# Mutational analysis of a minibinder against a GPW/gp25 family protein

The target is a GPW/gp25 family protein from an unclassified Acidovorax.

Target sequence: MDAIHTITASDWQLAIGQPGKALTGLADIAQCFRVILTTPKGSDPLRPDFGSDVWQYVDWPIAQALPHLVRECWDAITLWEPRVTLESIKPRQGDEPHQVVVAIAWRVAGQGATQNAEVAL

Starting binder sequence: SRKLYFLVRVKGESYIVAYDLEEERLEFLPGPGESTEELEEAIEEFNELELSPEEVIDFLREELGYEVKKLQEYESFN

Folding the sequences together gives this model.
Amino acid sequence: MDAIHTITASDWQLAIGQPGKALTGLADIAQCFRVILTTPKGSDPLRPDFGSDVWQYVDWPIAQALPHLVRECWDAITLWEPRVTLESIKPRQGDEPHQVVVAIAWRVAGQGATQNAEVAL
Amino acid sequence: SRKLYFLVRVKGESYIVAYDLEEERLEFLPGPGESTEELEEAIEEFNELELSPEEVIDFLREELGYEVKKLQEYESFN
């Protein structure tokens, strides 16, 4: 009698596991990006360093703001979401005149699949 | 114009530096209220030596001990 077929759910969790948990984990990480980037530093009195300073650039001409937005998003995500390895941060003009949308390409540390998310600022 | 962007970390703070491929000069791109005399002086020295864009990372790391990372080029930056 082979016990291999009884090692399903737990082994999946250890090996990036069950498809449902993987999708939930990836969505959770993408939501963390949104929270990190849209929370101004100092706005949470329990965590005064949490968040980002992207708000400092909202009134800048977009071409001048873009490299600073890349830096702020990169630093904030790296600091507050250590589960990821960032591959690219690509800000762009959104549909509204003052809207910036940030396209994030990333991987879970130690995994090969590139994931993508967008955050409207 | 086409620029190469670099993230430079000096004493725990991050700054943006750009090499303008048309003007062939390195420049500091400060955010609101940002200034750093050390980096600005290093940029001036780089330009006085007329170093090439391929030398930016090595120069800033070797001469001044900064952490330097090249950012991905973005066409929407012009």
């Amino acid at each position: 009698m082979d016990a291999i077929h009884t090692i399903t759910a737990s082994d999946w969790q250890l090996a990036i596991g069950q498809p449902g948990k993987a999708l939930t984990g990836l969505a959770d990480i993408a939501q963390c990006f949104r929270v990190i980037l849209t929370t101004p530093k100092g706005s949470d009195p329990l965590r005064p360093d949490f968040g980002s300073d992207v708000w400092q650039y909202v009134d800048w001409p977009i071409a001048q703001a873009l490299p600073h937005l890349v830096r702020e998003c990169w630093d904030a995500i790296t600091l507050w979401e250590p589960r990821v390895t960032l591959e690219s941060i690509k800000p762009r003009q959104g549909d509204e005149p003052h809207q910036v949308v940030v396209a994030i390409a990333w991987r879970v540390a130690g995994q090969g699949a590139t994931q993508n998310a967008e955050v409207a600022l | 114009s086409r620029k190469l962007y670099f993230l430079v970390r000096v004493k725990g703070e991050s700054y943006i530096v750009a090499y303008d491929l048309e003007e062939e000069r390195l420049e500091f791109l400060p955010g609101p209220g940002e200034s750093t005399e050390e980096l600005e002086e290093a940029i001036e020295e780089f330009n006085e030596l007329e170093l090439s864009p391929e030398e930016v990372i090595d120069f800033l790391r070797e001469e001044l001990g900064y952490e330097v990372k090249k950012l991905q080029e973005y066409e929407s930056f012009n």

All structures and binding outcomes described here are computational predictions, not measurements.

## 1. Mutant Y74V

Binder loop residue Y74 lies against target V70 and hydrogen-bonds to the backbone of target I89. The predicted effect of Y74V on binding is positive, and the mutant becomes the parent sequence.

Valine gives up the hydrogen bond but contacts target L66, P67 and V70. Elsewhere, binder P32, E73 and F77 gain contacts with target Q56, K90 and P91, respectively. A compact, branched side chain probably fits this nonpolar helical surface better than tyrosine, letting the surrounding loop settle closer.

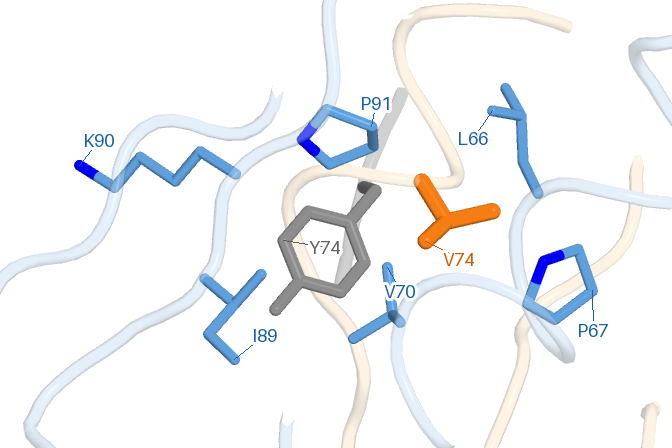
Y74V, with the old side chain in gray, the new one in orange, and target L66, P67, V70, I89, K90 and P91 in blue. Here and below, any dashes link polar atoms that lie close in one sampled model; the text goes by what most predictions agree on, which may be fewer bonds.

## 2. Mutant L29R

L29, in a binder loop, only grazes target H68. Taken on its own, L29R appears to disfavor predicted binding strongly, and the parent sequence is kept.

The mutant cannot be placed reliably on the target, and so slight an original contact does not explain why. Leucine may support the binder's own structure in a way that charged arginine cannot.

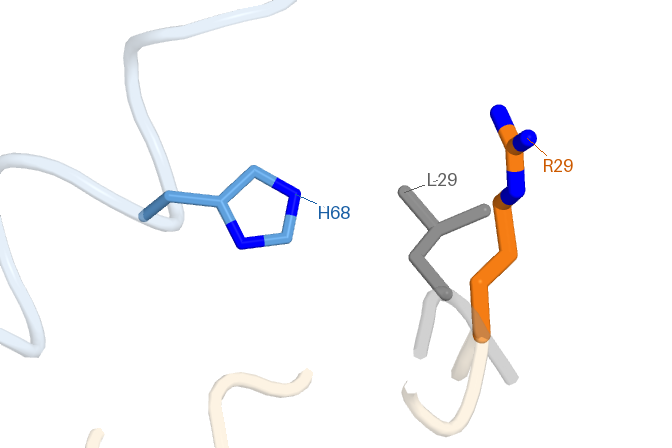
L29R beside target H68.

## 3. Mutant P30S

Binder loop residue P30 makes marginal contact with target W60 and H68. P30S is predicted to render the binder far less potent at binding the target, and it is not retained.

No dependable binding arrangement emerges. Because proline restricts the backbone, serine may loosen the loop that presents binder P32 to the target.

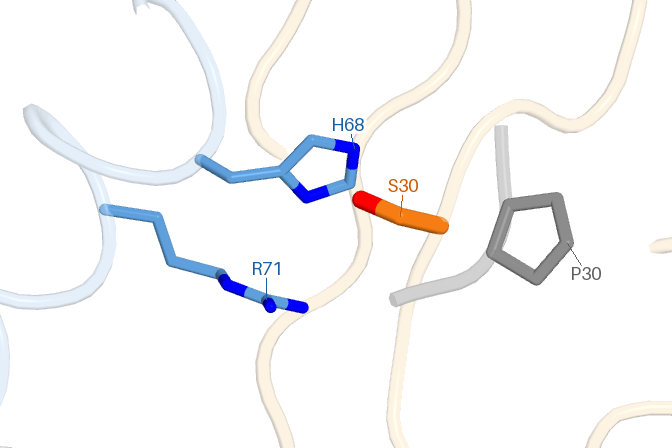
P30S, overlaid on the parent's pose, with target H68 and R71.

## 4. Mutant G31H/V74M

Binder loop residue G31 lightly brushes target Y57, W60, H68 and R71, while binder V74 rests on target L66, P67 and V70. For G31H with V74M, the prediction is much worse binding, so the parent sequence stands.

The geometry of the complex is uncertain. Both mutations add bulk, and histidine also removes glycine's backbone freedom. Crowding is plausible at either site, but the two effects cannot be separated.

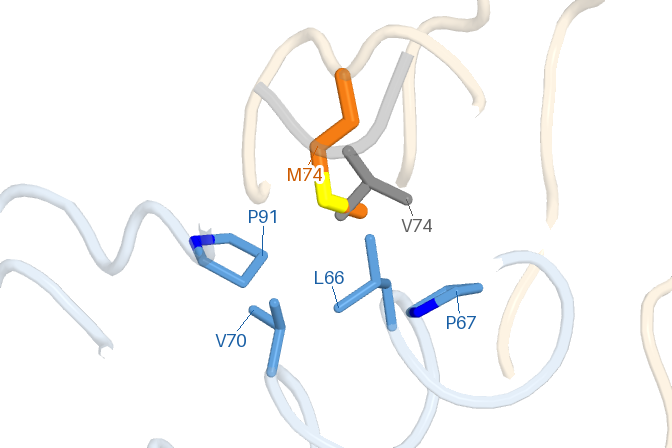
V74M among target L66, P67, V70 and P91.

## 5. Mutant E73D

Binder loop residue E73 lies against K90, on a target strand. The computed effect of E73D on binding is strongly positive, and it joins Y74V in the parent sequence.

Aspartate keeps the contact and adds a salt bridge to target K90, which binder Q72 now touches again. The charge is unchanged, so the gain probably comes from geometry: a side chain shorter by one methylene may position its carboxylate better against the lysine.

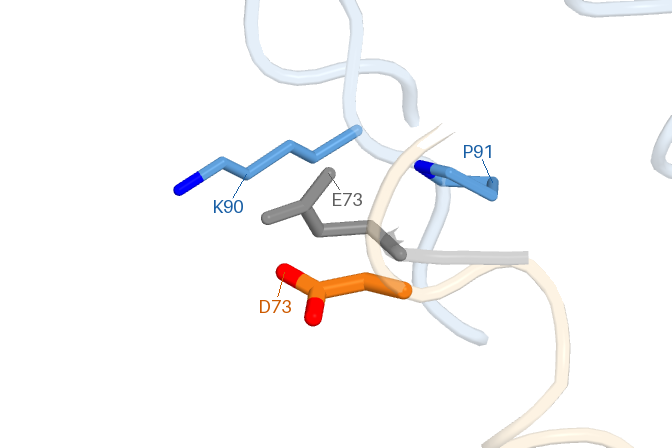
E73D with target K90 and P91.

## 6. Mutant L7R

L7, on the binder's first strand, contacts R71 on a target helix. By itself, L7R appears to disfavor modelled binding heavily, and it is discarded.

Arginine still touches target R71 and forms a salt bridge with target D75. However, binder K69, Q72 and V74 lose their respective contacts with target W74, K90 and P91. Binder R9 already pairs with that aspartate in the parent, so another positive charge may add little while displacing useful packing.

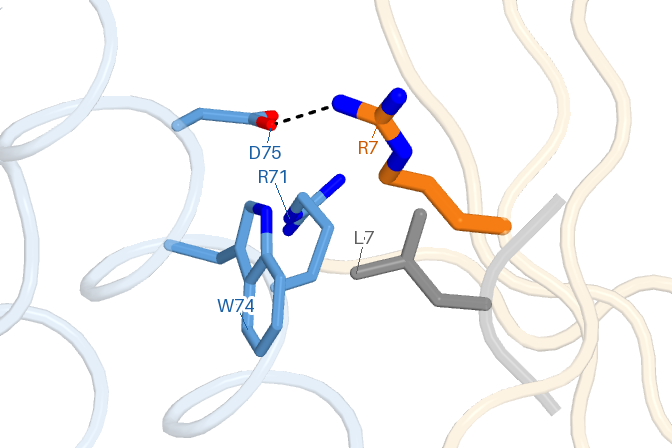
L7R near target R71, W74 and D75.

## 7. Mutant E34K

Binder loop residue E34 forms a salt bridge with target R71. E34K is expected to render the binder less potent, and the parent sequence is unchanged.

Lysine touches target R71 but brings a like charge close to it. The backbone hydrogen bond between binder S14 and that arginine disappears, as do the packing and salt bridge between binder D73 and target K90. Replacing attraction with repulsion probably shifts the binder enough to disturb distant contacts.

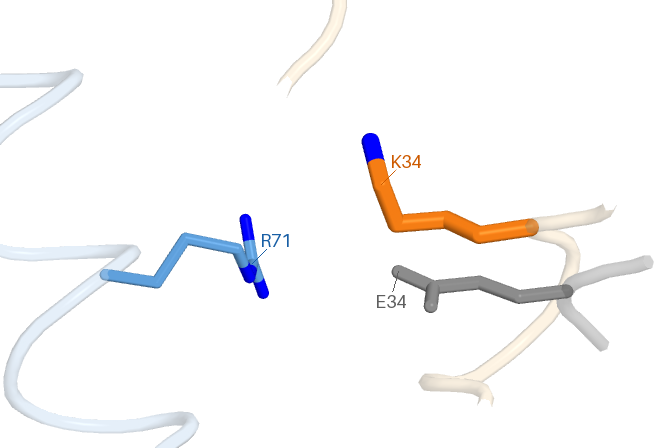
E34K next to target R71.

## 8. Mutant I16S/K69D

I16, on the binder's second strand, sits against target P67, H68 and R71, and K69, on its fourth, lies along target W74. The predicted verdict on I16S with K69D is much worse binding, and neither is kept.

The mutant has no well-defined position on the target. Serine removes a central hydrophobic side chain, while aspartate shortens the lysine's reach and reverses its charge. Either change could be responsible.

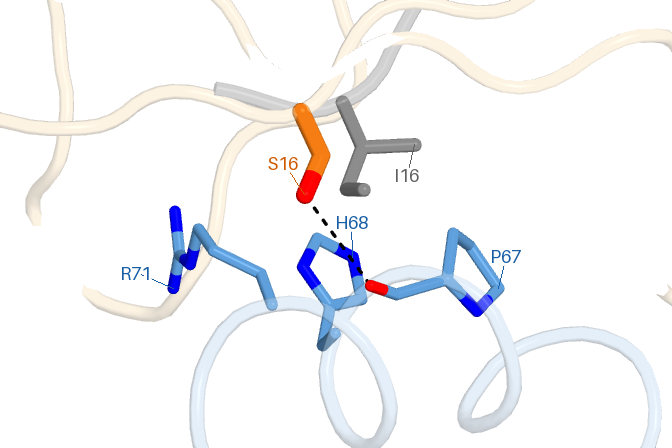
I16S with target P67, H68 and R71.

## 9. Mutant F77A

F77, in the binder's C-terminal loop, contacts target I62, L66, P91, R92 and Q93. The modelled effect of F77A on binding is strongly negative, so phenylalanine stays.

No reliable complex is obtained. The aromatic ring spans helix and strand residues of the target and probably anchors the binder's tail, a role that alanine's methyl group is too small to fill.

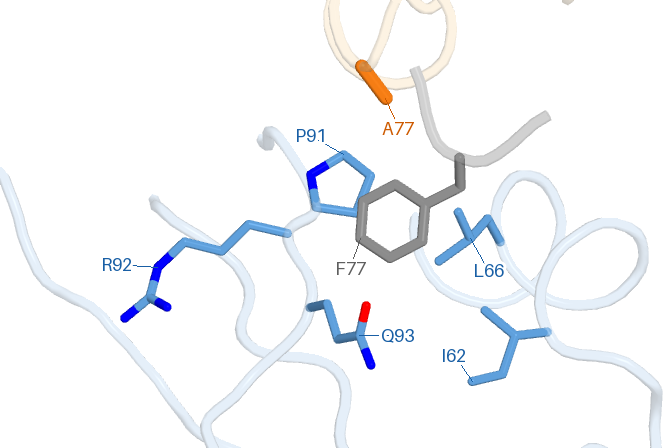
F77A, overlaid on the parent's pose, with target I62, L66, P91, R92 and Q93.

## 10. Mutant P32L/D73E

Binder loop residue P32 rests against target Q56, Y57 and W60, and binder D73 forms its salt bridge with target K90. Taken together, P32L and D73E appear to disfavor predicted binding strongly, and both are dropped.

The binder docks differently. Its L32 meets target L66 and P67, while its E73 touches target R71, makes a backbone hydrogen bond with target Y57 and approaches the like-charged target D53. D73E undoes an earlier gain and probably contributes to the loss. Glutamate was compatible with the original docking, however, which suggests that P32L has a part in the rearrangement.

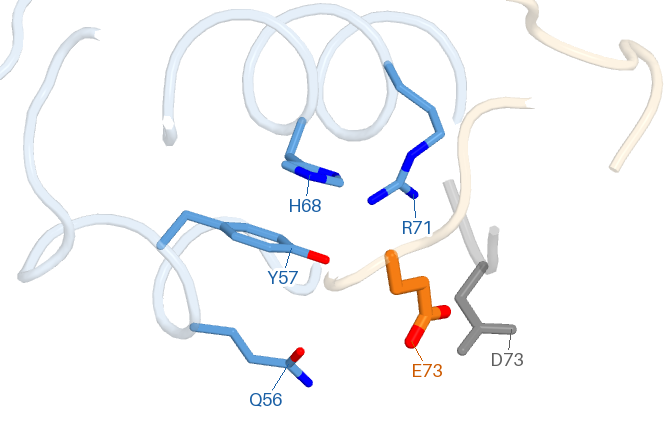
D73E, with the parent binder overlaid on the new pose, near target Q56, Y57, H68 and R71.

## 11. Mutant L71M

Binder loop residue L71 covers target P67 and V70. L71M is predicted to render the binder much less potent, and leucine is retained.

Methionine touches the same residues, yet binder K69, Q72 and V74 lose hold of target W74, K90 and P91, respectively. Hydrophobicity alone seems insufficient here, and leucine's branched shape may set the position of the neighboring chain.

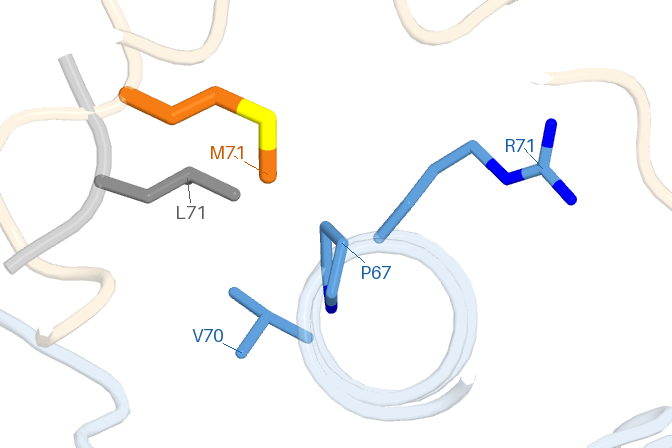
L71M with target P67, V70 and R71.

## 12. Mutant L71F

The same binder leucine, over target P67 and V70, is now replaced by an aromatic residue. For L71F, the computed outcome is much worse binding, and the parent sequence stands.

Phenylalanine contacts target V70 and R71 and leaves P67. Binder D73 loses its packing and salt bridge with target K90, and binder V74 separates from target L66. As with methionine, a differently shaped side chain appears to misalign the loop.

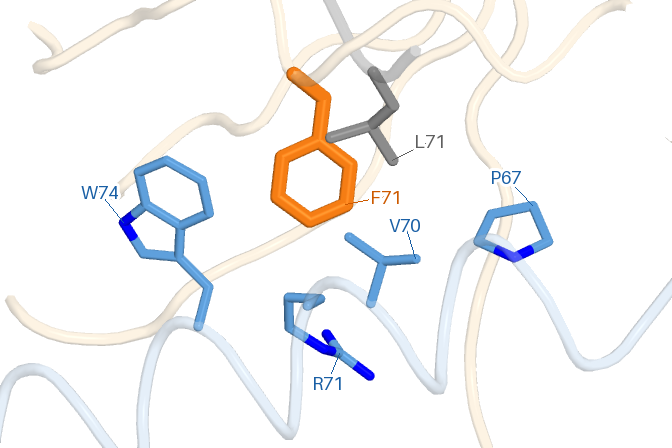
L71F with target P67, V70, R71 and W74.

## 13. Mutant Q72K

Binder loop residue Q72 leans on target K90. The predicted effect of Q72K on binding is strongly negative, and it is not carried forward.

The new lysine finds no stable partner on the target. The salt bridge from binder D73 to target K90 is lost, along with the contacts of binder L71 with target P67 and binder V74 with target P91. The added positive charge may repel the target lysine or compete for the adjacent aspartate.

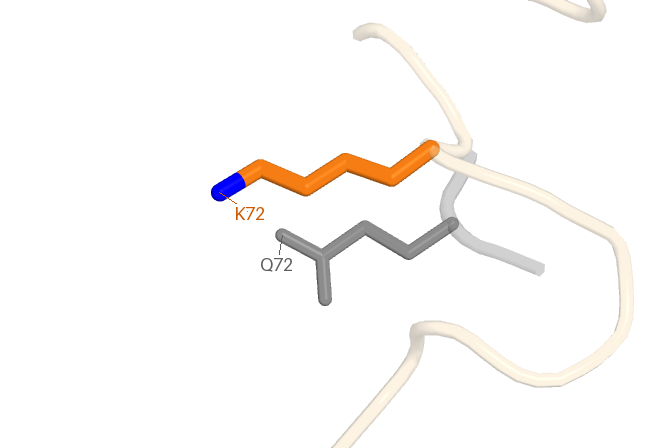
Q72K, with the parent binder overlaid on the new pose and no target residue near enough to draw.

## 14. Mutant L7M/S76G

Binder L7 contacts target R71, whereas binder loop residue S76 has no persistent target contact. Together, L7M and S76G appear to favor predicted binding, and both enter the parent sequence.

Methionine reaches target W74 as well as R71, and glycine lightly touches target A63 and L66. Binder V74 regains contact with target V70, although binder D73 no longer lies against target K90. The longer, uncharged methionine may extend the packing, and glycine may let the tail approach more closely, but neither mutation can be credited alone.

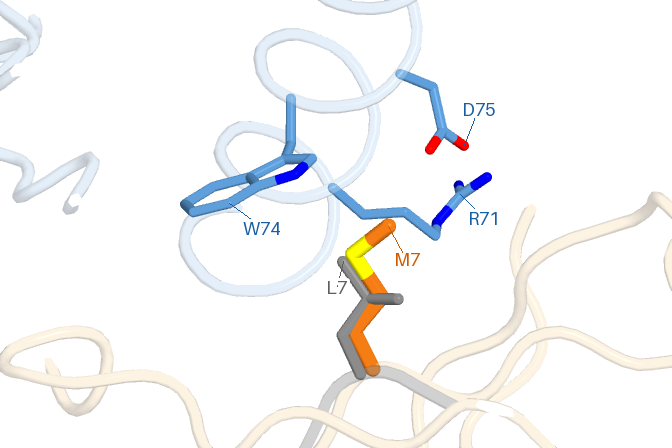
L7M near target R71, W74 and D75.

## 15. Mutant E13K/K69L

E13, on the binder's second strand, has no consistent partner on the target, while binder K69 lies along target W74. E13K with K69L is predicted to leave the binder about as potent as before, and the parent sequence is kept.

Binder K13 remains unengaged, and L69 preserves the tryptophan contact, which suggests that this contact depends on aliphatic carbon more than on charge. The salt bridge between binder E34 and target R71 is lost without evident cost.

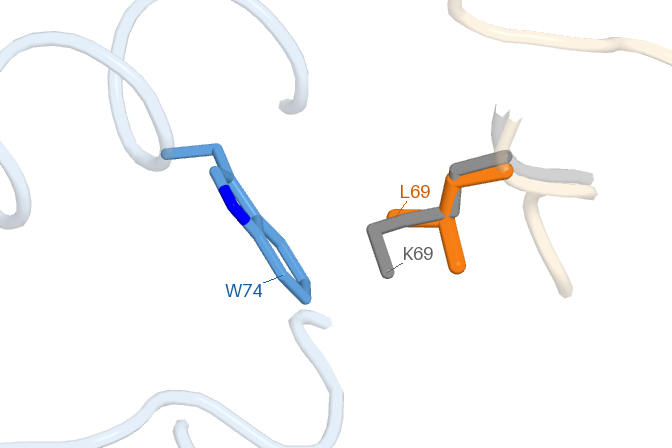
K69L beside target W74.

## 16. Mutant Y15D/I16Y

On the binder's second strand, Y15 only skims target R71, while I16 sits against target P67, H68 and R71. The prediction for Y15D with I16Y is much worse binding, and both are rejected.

The binder's placement becomes unreliable. Tyrosine may be too large for position 16, or aspartate, a poor strand former, may destabilize the sheet. The pair does not distinguish these explanations.

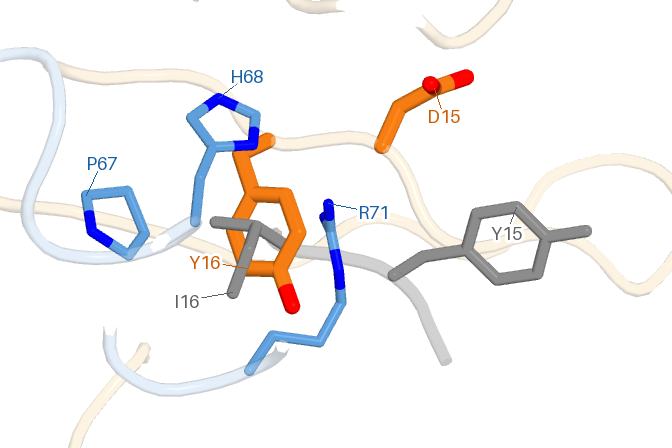
I16Y and Y15D with target P67, H68 and R71.

## 17. Mutant E13K

Binder E13, which makes no lasting target contact, is now mutated alone. The modelled effect of E13K on binding is essentially neutral, and the parent sequence is unchanged.

Lysine again finds no steady partner, and binder E34 again loses its salt bridge with target R71. That bridge thus seems dispensable in this background, and comparison with the double mutant implies that K69L is also roughly neutral.

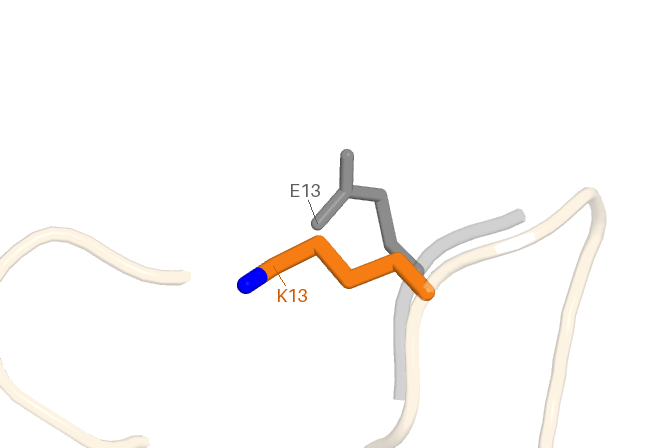
E13K, with no target residue close enough to be shown.

## 18. Mutant E75K/G76L

In the binder's C-terminal loop, E75 grazes target A63, and G76 grazes target A63 and L66. In combination, E75K and G76L appear to disfavor computed binding strongly, so neither is adopted.

Both new side chains make only glancing contact with target L66. Binder D73 recovers its packing against target K90, but binder V74 loses target V70 and P91, and binder F77 also loses P91. The added bulk, the charge reversal or both may lift the tail from the surface.

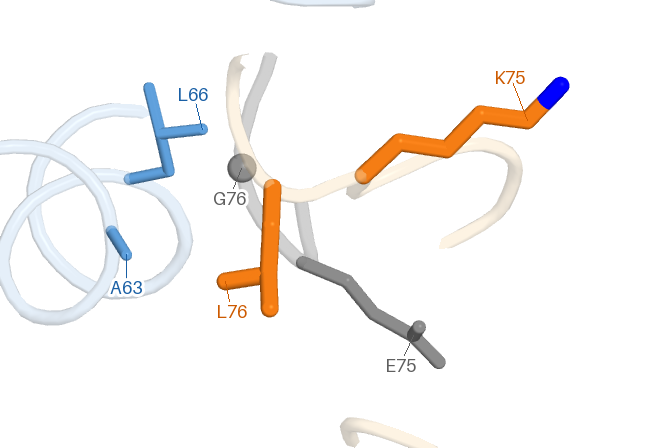
G76L and E75K near target A63 and L66.

## 19. Mutant P30I/P32Q

Binder P30 lies at the margin of target W60 and H68, and binder P32 rests on target Q56, Y57 and W60. P30I with P32Q is expected to render the binder far less potent, and the parent sequence is retained.

No trustworthy docking results. In line with the earlier mutations at these positions, the loop may depend on proline's rigidity, although the individual contributions are unresolved.

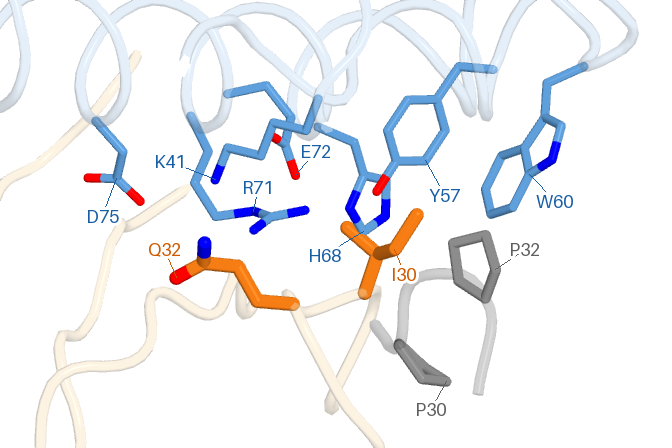
P32Q and P30I, overlaid on the parent's pose, with target residues including Y57, W60, H68 and R71.

## The final design and the preferences of the target

The best design carries L7M, E73D, Y74V and S76G. It is predicted to bind far better than the starting sequence, and its interface is modelled with confidence.

Final binder sequence: SRKLYFMVRVKGESYIVAYDLEEERLEFLPGPGESTEELEEAIEEFNELELSPEEVIDFLREELGYEVKKLQDVEGFN

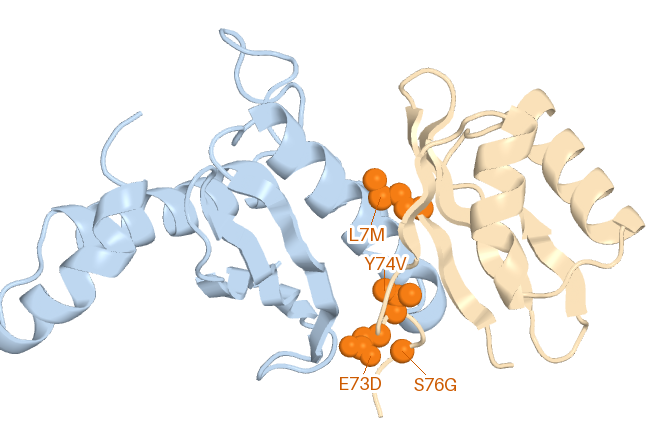
The final complex, with the target in pale blue, the binder in pale orange and the side chains that differ from the start as orange spheres.

The predictions favor closely fitted nonpolar side chains along the target helix from L66 to W74. On the binder, these are isoleucine at 16, leucine at 71, compact valine at 74 and uncharged methionine or leucine at 7. Binder Y5 adds contact with target P67, and either lysine or leucine at binder position 69 covers target W74. Binder F77 supplies a large aromatic ring between target I62 and L66 and the target strand residues P91, R92, Q93 and V100, while binder P32 meets target Q56, Y57 and W60.

Among the polar contacts, binder R9 and S14 engage target D75, and binder E34 pairs with target R71, where avoiding repulsion seems to matter more than keeping the bridge. Aspartate is favored over glutamate at binder position 73, although its salt bridge with target K90 is not a steady feature of the final model. Glycine at binder position 76 is supported only in combination with L7M.

The predictions disfavor positive charge at binder positions 7, 29, 34 and 72, methionine or phenylalanine at 71, truncation of F77 and loss of P30. Replacing binder I16 or P32, or enlarging G31 or G76, also looks unfavorable, though that evidence comes only from double mutants.